# Mutations in a minibinder against chorismate mutase

The target was chorismate mutase: MKESSQCKNMNDIREAIDIIDEDIVKLIAKRSLYVKEASKFKKDEEAVKDKERVEKVIKSKKNLAKRVNASPELVESIYRTMIDYFIKEEMKEWKKKQQF

The starting minibinder was: MAKEVAEIRKSIAELSDDTEVSRLLKRAYRVQLKMIKQVDNGEKVDKGLVNEFFDTMEEAEAIAEKDPAAKEVYRANLGHAFPIFKAIMKKSQ

Backbone model:
């Protein structure tokens, strides 16, 4: 993959982005596995604290974005979307376990 | 479950009546209050209330998918309402 400053045409750019996008999707999949495993280690105490935990995660990732010269606003949007998705998935699993 | 009731009533008070998503979220919280009353009375939580909670949240989600302002409100309350739901169901066991 060429560095961004070494691209000479749109094909070079598209090829680099396609490689990066494959890595992004693979990392999202890997992160998803760890998020799903987290439920095994959640104890009885998490009930009303999840909102505060989400905001801590968002703040942490915005700070990381600053350190690596990425947009904190973009990173926040991405992480809120992922977190929202996993809360919805957990709700679906709860509905199934109730055997209604 | 006095703590959860206080959190729910605070959330209801913070939601407006001006949008459909806010009205649905208030309804979902009120269903949780009914579920808590059953738990506090030593009763089994009614399956109809559990189904109403999920159905109401799904309706709110459908609106949120179409409207960015509704999405912000929905996300904030999803992350609050679902942990409370889990606490209710755990206490009822």
């Amino acid at each position: 993959m060429k560095e961004s400053s070494q691209c000479k045409n749109m094909n070079d750019i598209r090829e680099a982005i396609d490689i990066i996008d494959e890595d992004i999707v693979k990392l999202i999949a890997k992160r998803s596995l760890y998020v799903k495993e987290a439920s095994k280690f959640k104890k009885d105490e998490e009930a009303v604290k999840d909102k505060e935990r989400v905001e801590k995660v968002i703040k942490s990732k915005k700070n990381l974005a600053k350190r690596v010269n990425a947009s904190p606003e973009l990173v926040e949007s991405i992480y809120r979307t992922m977190i929202d998705y996993f809360i919805k998935e957990e709700m679906k699993e709860w509905k199934k376990k109730q055997q209604f | 479950m006095a703590k959860e009731v206080a959190e729910i009533r605070k959330s209801i008070a913070e939601l407006s009546d001006d949008t459909e998503v806010s009205r649905l979220l208030k309804r979902a919280y009120r269903v949780q209050l009914k579920m808590i009353k059953q738990v506090d009375n030593g009763e089994k939580v009614d399956k109809g209330l559990v189904n109403e909670f999920f159905d109401t949240m799904e309706e709110a989600e459908a609106i949120a998918e179409k409207d960015p302002a509704a999405k912000e409100v929905y996300r904030a309350n999803l992350g609050h309402a679902f942990p409370i739901f889990k606490a209710i169901m755990k206490k009822s066991q």

All structures and binding effects described here were computed, and none was measured.

## Glu58 to Asp

In the starting design, the first template, Glu58 on helix 3 formed a salt bridge with target Lys95. When introduced here, Asp had no appreciable effect on predicted binding, and the template was kept. The shorter acid still reached Lys95, which probably explained the tie.

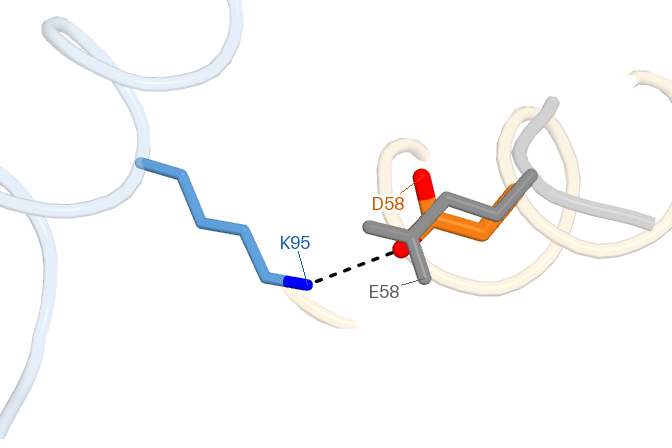
Glu58 to Asp beside target Lys95, with the old side chain gray, the new one orange and the target blue. Only one of the repeated predictions is pictured each time, with dashes for its possible hydrogen bonds; the description keeps to bonds found in a majority of the models.

## Pro83 to Ala

Pro83, on binder helix 4, rested against target Ala47 and Asp50. Its mutation to Ala yielded a tighter predicted binder, which became the template. Ala83 kept the Ala47 contact, and binder His80 met target Lys51. Proline cannot donate a backbone hydrogen bond, so alanine may have made a more regular helix.

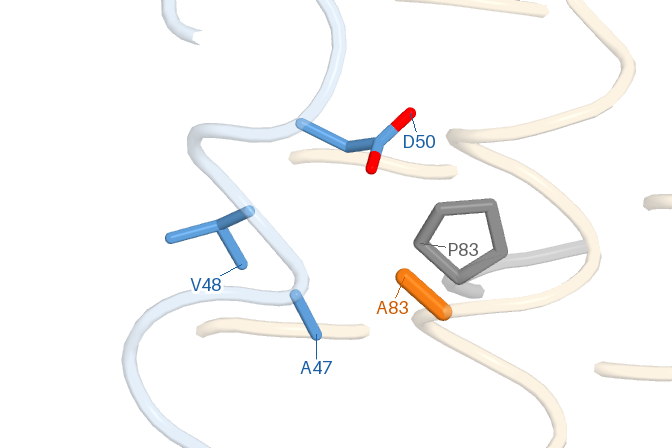
Pro83 to Ala, with target Ala47, Val48 and Asp50.

## Phe82 to Met and Ala83 to Leu

Binder Phe82 lay against target Ile87, Glu90, Met91 and Trp94, and its neighbor Ala83 against target Ala47. With Met and Leu in their respective places, the template remained the better predicted binder. The candidate could not be placed reliably on the target, leaving no contacts to interpret, and either mutation could have been responsible.

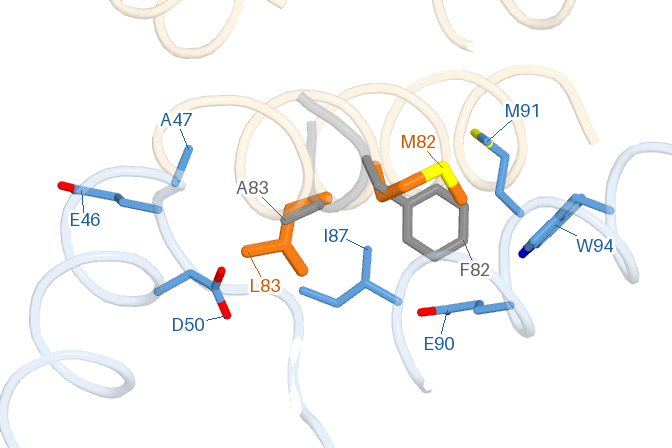
Phe82 to Met and Ala83 to Leu, with target Glu46, Ala47, Asp50, Ile87, Glu90, Met91 and Trp94.

## Lys90 to Tyr

Lys90, near the end of binder helix 4, formed a salt bridge with target Asp44. Introducing Tyr improved predicted binding, and the mutation was carried forward. Tyr90 lay against target Trp94, suggesting that aromatic packing was worth more than the ion pair. Elsewhere, binder Val50 reached target Gln98, while binder Lys47 and His80 drew away from target Phe100 and Lys51, respectively.

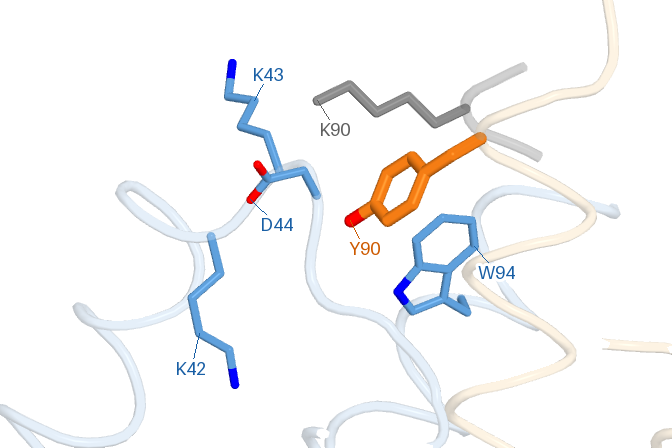
Lys90 to Tyr, with target Lys42, Lys43, Asp44 and Trp94.

## His80 to Lys and Phe82 to Leu

Binder His80 only grazed target Ala47 and Lys51, whereas Phe82 covered the patch around target Met91. Mutating them to Lys and Leu, respectively, yielded a predicted binder equivalent to the template, which was retained. Lys80 brushed target Asp50, and Leu82 held the patch except for Ile87. Binder Phe53 replaced Met57 against target Met91, one of several shifts that may have balanced out.

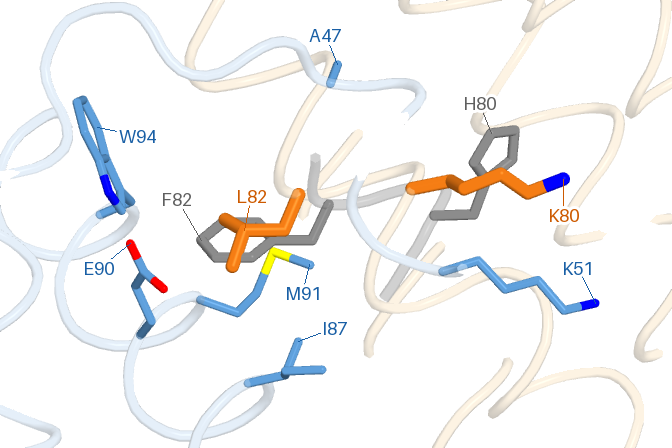
His80 to Lys and Phe82 to Leu, with target Ala47, Lys51, Ile87, Glu90, Met91 and Trp94.

## Phe82 to Leu

The next candidate changed only Phe82, on that same patch, to Leu. The template was matched in predicted binding and stayed in place. Leu82 touched target Ile87, Glu90, Met91 and Trp94, while binder Phe53 and Phe85 reached target Met91 and Gln98, respectively. A branched hydrophobic side chain could apparently stand in for the ring.

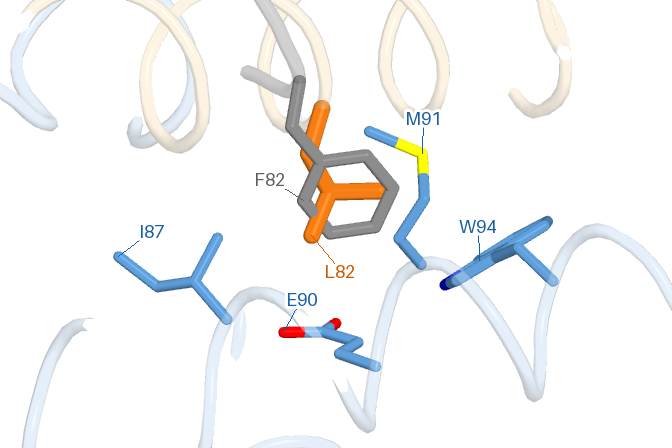
Phe82 to Leu, with target Ile87, Glu90, Met91 and Trp94.

## Arg75 to Ala

Arg75, on binder helix 4, lay along target Arg80 and formed a salt bridge with target Asp84. Truncation to Ala left predicted binding about the same and was not adopted. Ala75 scarcely reached Asp84, while binder Tyr90 gained a hydrogen bond to the backbone of target Lys42. The bridge may have added little, or its loss was offset.

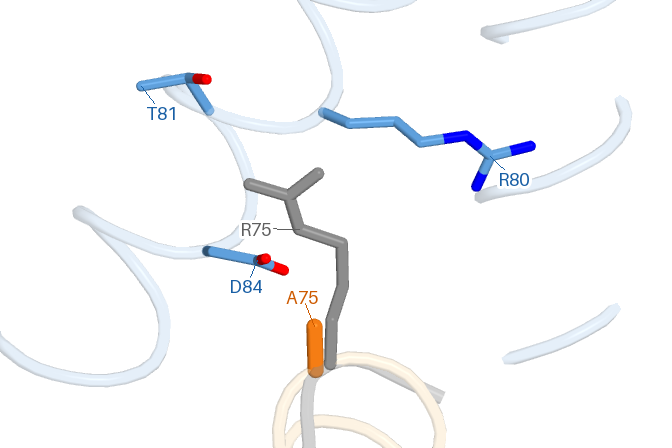
Arg75 to Ala, with target Arg80, Thr81 and Asp84.

## Asn51 to Lys and Glu61 to Asp

On binder helix 3, Asn51 had no lasting target contact, and Glu61 formed a salt bridge with target Lys88. Lys at 51 and Asp at 61, applied together, yielded a tighter predicted binder and a new template. Asp61 preserved the bridge, while binder Lys51, Val50 and Phe54 gathered against target Phe100. Enclosing that ring plausibly helped, although neither mutation was tested alone.

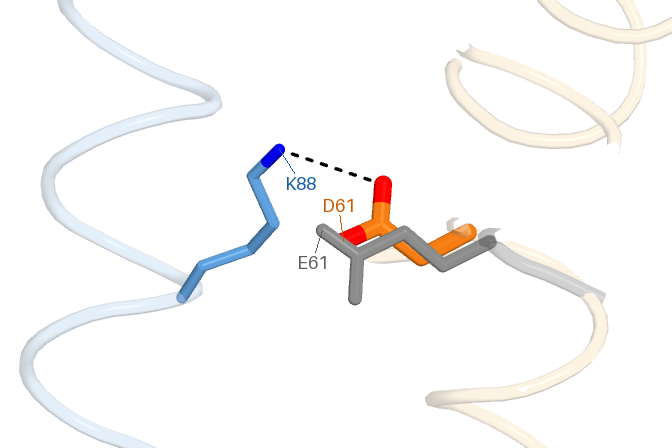
Glu61 to Asp, with target Lys88.

## Lys3 to Glu and Val50 to Ile

Lys3, on binder helix 1, paired with target Glu46, and binder Val50 touched target Gln98 and Phe100. With Glu at 3 and Ile at 50, the template was equaled in modelled binding and was kept. Ile50 retained both contacts, but Glu3 faced the like charge of Glu46, and binder Lys71 approached target Lys88. The contacts did not explain why these repulsions carried no evident cost.

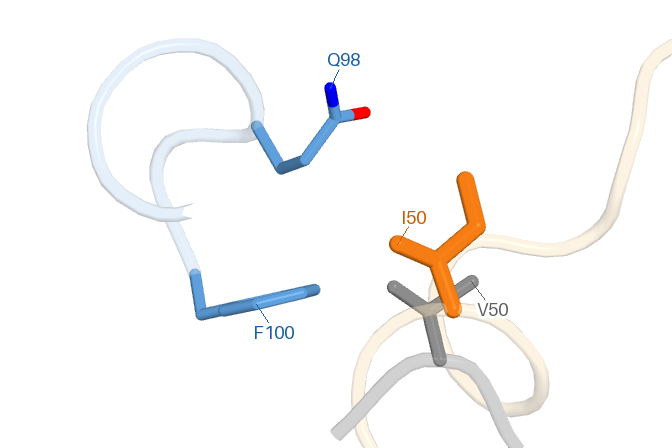
Val50 to Ile, with target Gln98 and Phe100.

## His80 to Leu

In this template, binder His80 leaned on target Lys51. Introducing Leu made no real difference to predicted binding, so His stayed. Leu80 lost that contact and only skimmed target Ala47, suggesting that the position contributed little.

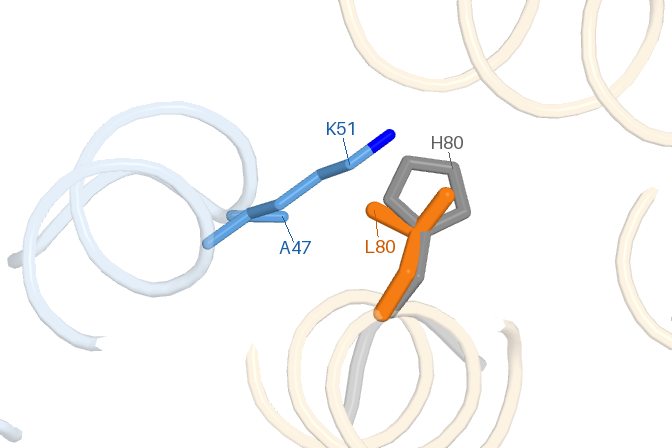
His80 to Leu, with target Ala47 and Lys51.

## Glu65 to Asp

Glu65, on binder helix 3, formed a salt bridge with target Lys88. Shortening it to Asp yielded an equivalent predicted binder, and the template stood. Asp65 made no persistent target contact. The bridge was perhaps dispensable because binder Asp61 already paired with the same lysine.

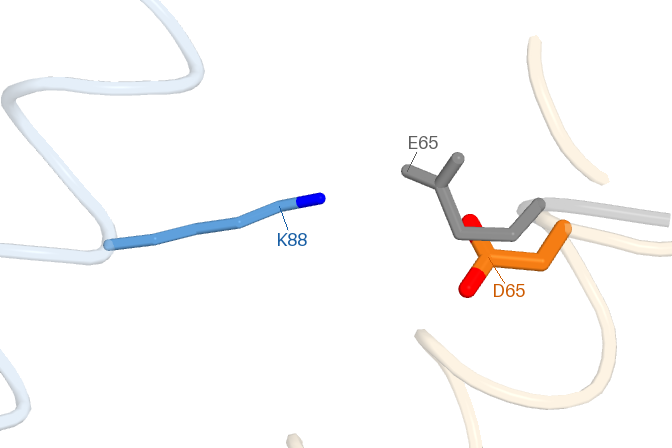
Glu65 to Asp, with target Lys88.

## Phe82 to Asn and Lys86 to Gln

Binder Phe82 occupied its largely hydrophobic patch, while Lys86, a turn away, bridged to target Glu90, touched target Trp94 and sat near the like charge of target Lys42. Against a candidate with Asn82 and Gln86, the template remained the better predicted binder. Both new amides hydrogen-bonded to Glu90, but Asn82 no longer reached Trp94 and the salt bridge was gone. Reduced hydrophobic cover, lost charge pairing or both probably lay behind the decline.

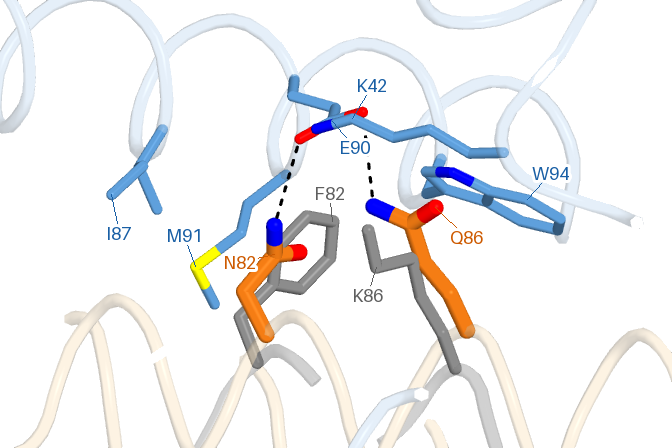
Phe82 to Asn and Lys86 to Gln, with target Lys42, Ile87, Glu90, Met91 and Trp94.

## Glu58 to Asp in the later template

Binder Glu58 still paired with target Lys95. When introduced into this template, Asp again left predicted binding essentially unchanged and was not retained. The salt bridge survived, so either length of acid seemed adequate.

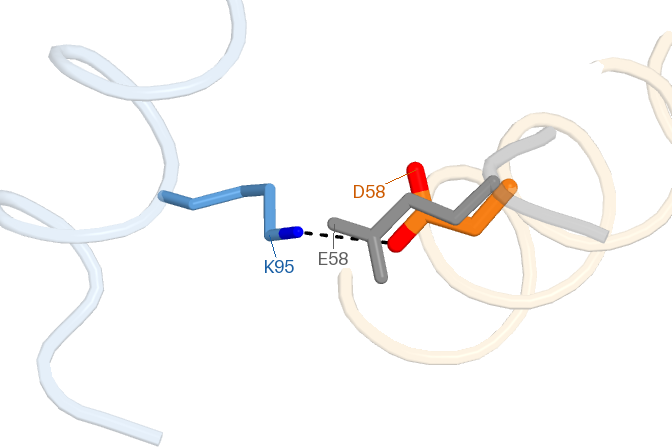
Glu58 to Asp, with target Lys95.

## Arg75 to Leu

Binder Arg75, which touched target Arg80 and bridged to Asp84, was next mutated to Leu. This yielded a predicted binder on a par with the template, which was kept. Leu75 touched Asp84 without charge pairing, and nearby packing shifted. Together with the alanine candidate, this suggested that the arginine was dispensable.

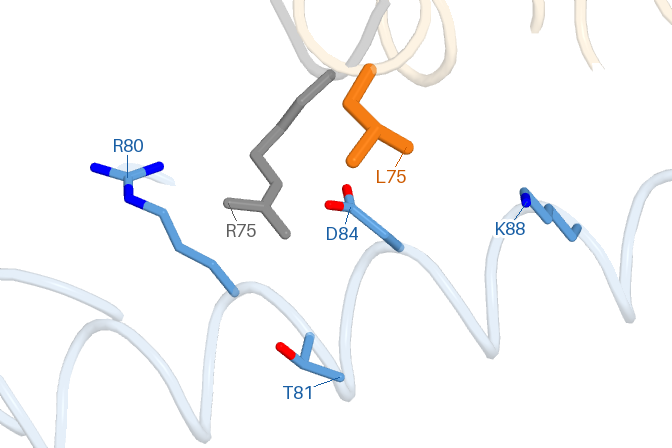
Arg75 to Leu, with target Arg80, Thr81, Asp84 and Lys88.

## Glu7 to Ala

Glu7, on binder helix 1, lay against Val48 in a target loop. Once it became Ala, the template was outperformed in predicted binding and replaced. Ala7 kept the Val48 contact and binder Glu4 joined it, while binder Ile84 left target Ala47. A methyl group probably suited the nonpolar valine better than a charged side chain did.

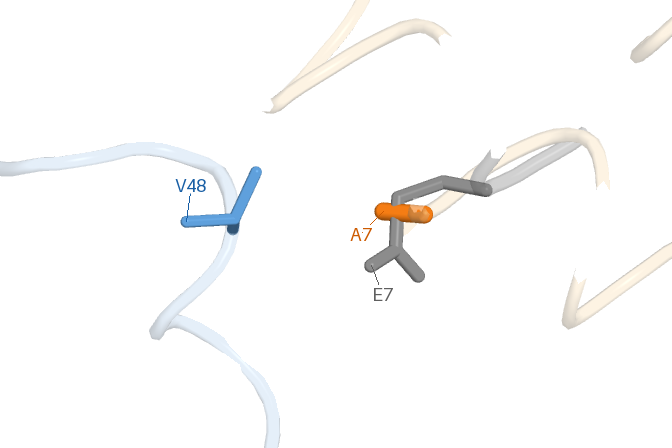
Glu7 to Ala, with target Val48.

## Gly79 to Phe

Gly79, on binder helix 4, made only glancing contact with target Asp50 and Ile87. Introducing Phe severely impaired predicted binding, and Gly was retained. The ring pressed against target Asp50, Val54 and Ile87, but binder Glu4 and Ala7 both lost target Val48. Its bulk probably acted as a wedge, holding the loop away from helix 1.

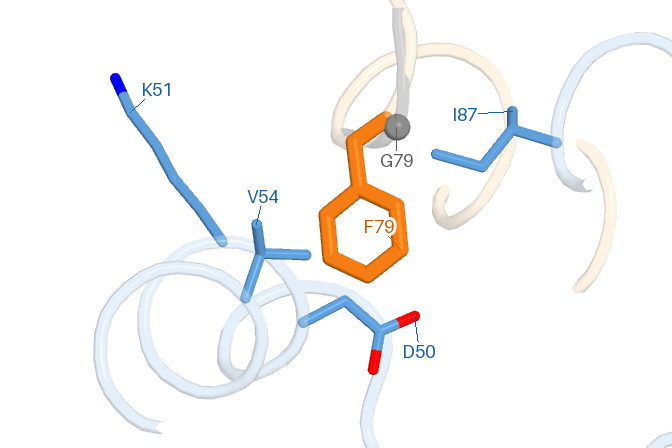
Gly79 to Phe, with target Asp50, Lys51, Val54 and Ile87.

## The resulting design and the target's preferences

The best design combined Glu7 to Ala, Asn51 to Lys, Glu61 to Asp, Pro83 to Ala and Lys90 to Tyr. It was predicted to bind far better than the start, through a confidently modelled interface.

Its sequence was: MAKEVAAIRKSIAELSDDTEVSRLLKRAYRVQLKMIKQVDNGEKVDKGLVKEFFDTMEEADAIAEKDPAAKEVYRANLGHAFAIFKAIMYKSQ

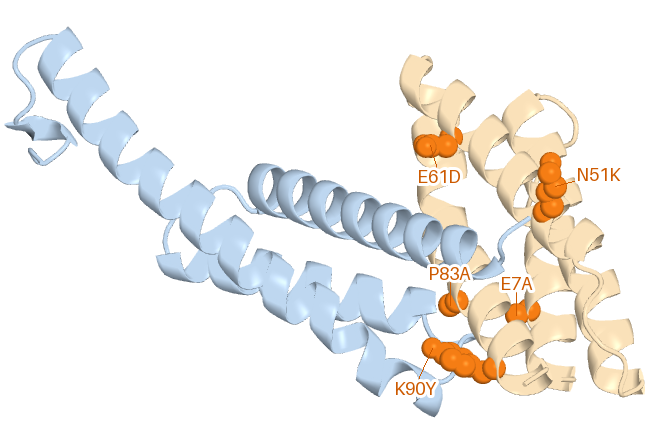
The whole final complex, with the target pale blue, the binder pale orange and side chains that differ from the start as orange spheres.

The predictions favored hydrophobic cover of target Ile87, Met91 and Trp94, supplied by binder Phe54, Met57, Leu78, Phe85, Met89, Tyr90 and either Phe or Leu at 82. Binder Val50, Lys51 and Phe54 extended this packing to target Phe100. Around it, acids at binder positions 58 and 61 paired with target Lys95 and Lys88, and binder Lys86 with target Glu90. Binder positions 65, 75 and 80 tolerated the replacements tried.

Near the target loop bearing Ala47 and Val48, the predictions favored small binder residues: Ala at 7 and 83, and Gly at 79. They disfavored proline at 83, Met82 combined with Leu83, Asn82 combined with Gln86 and, most strongly, a bulky ring at 79.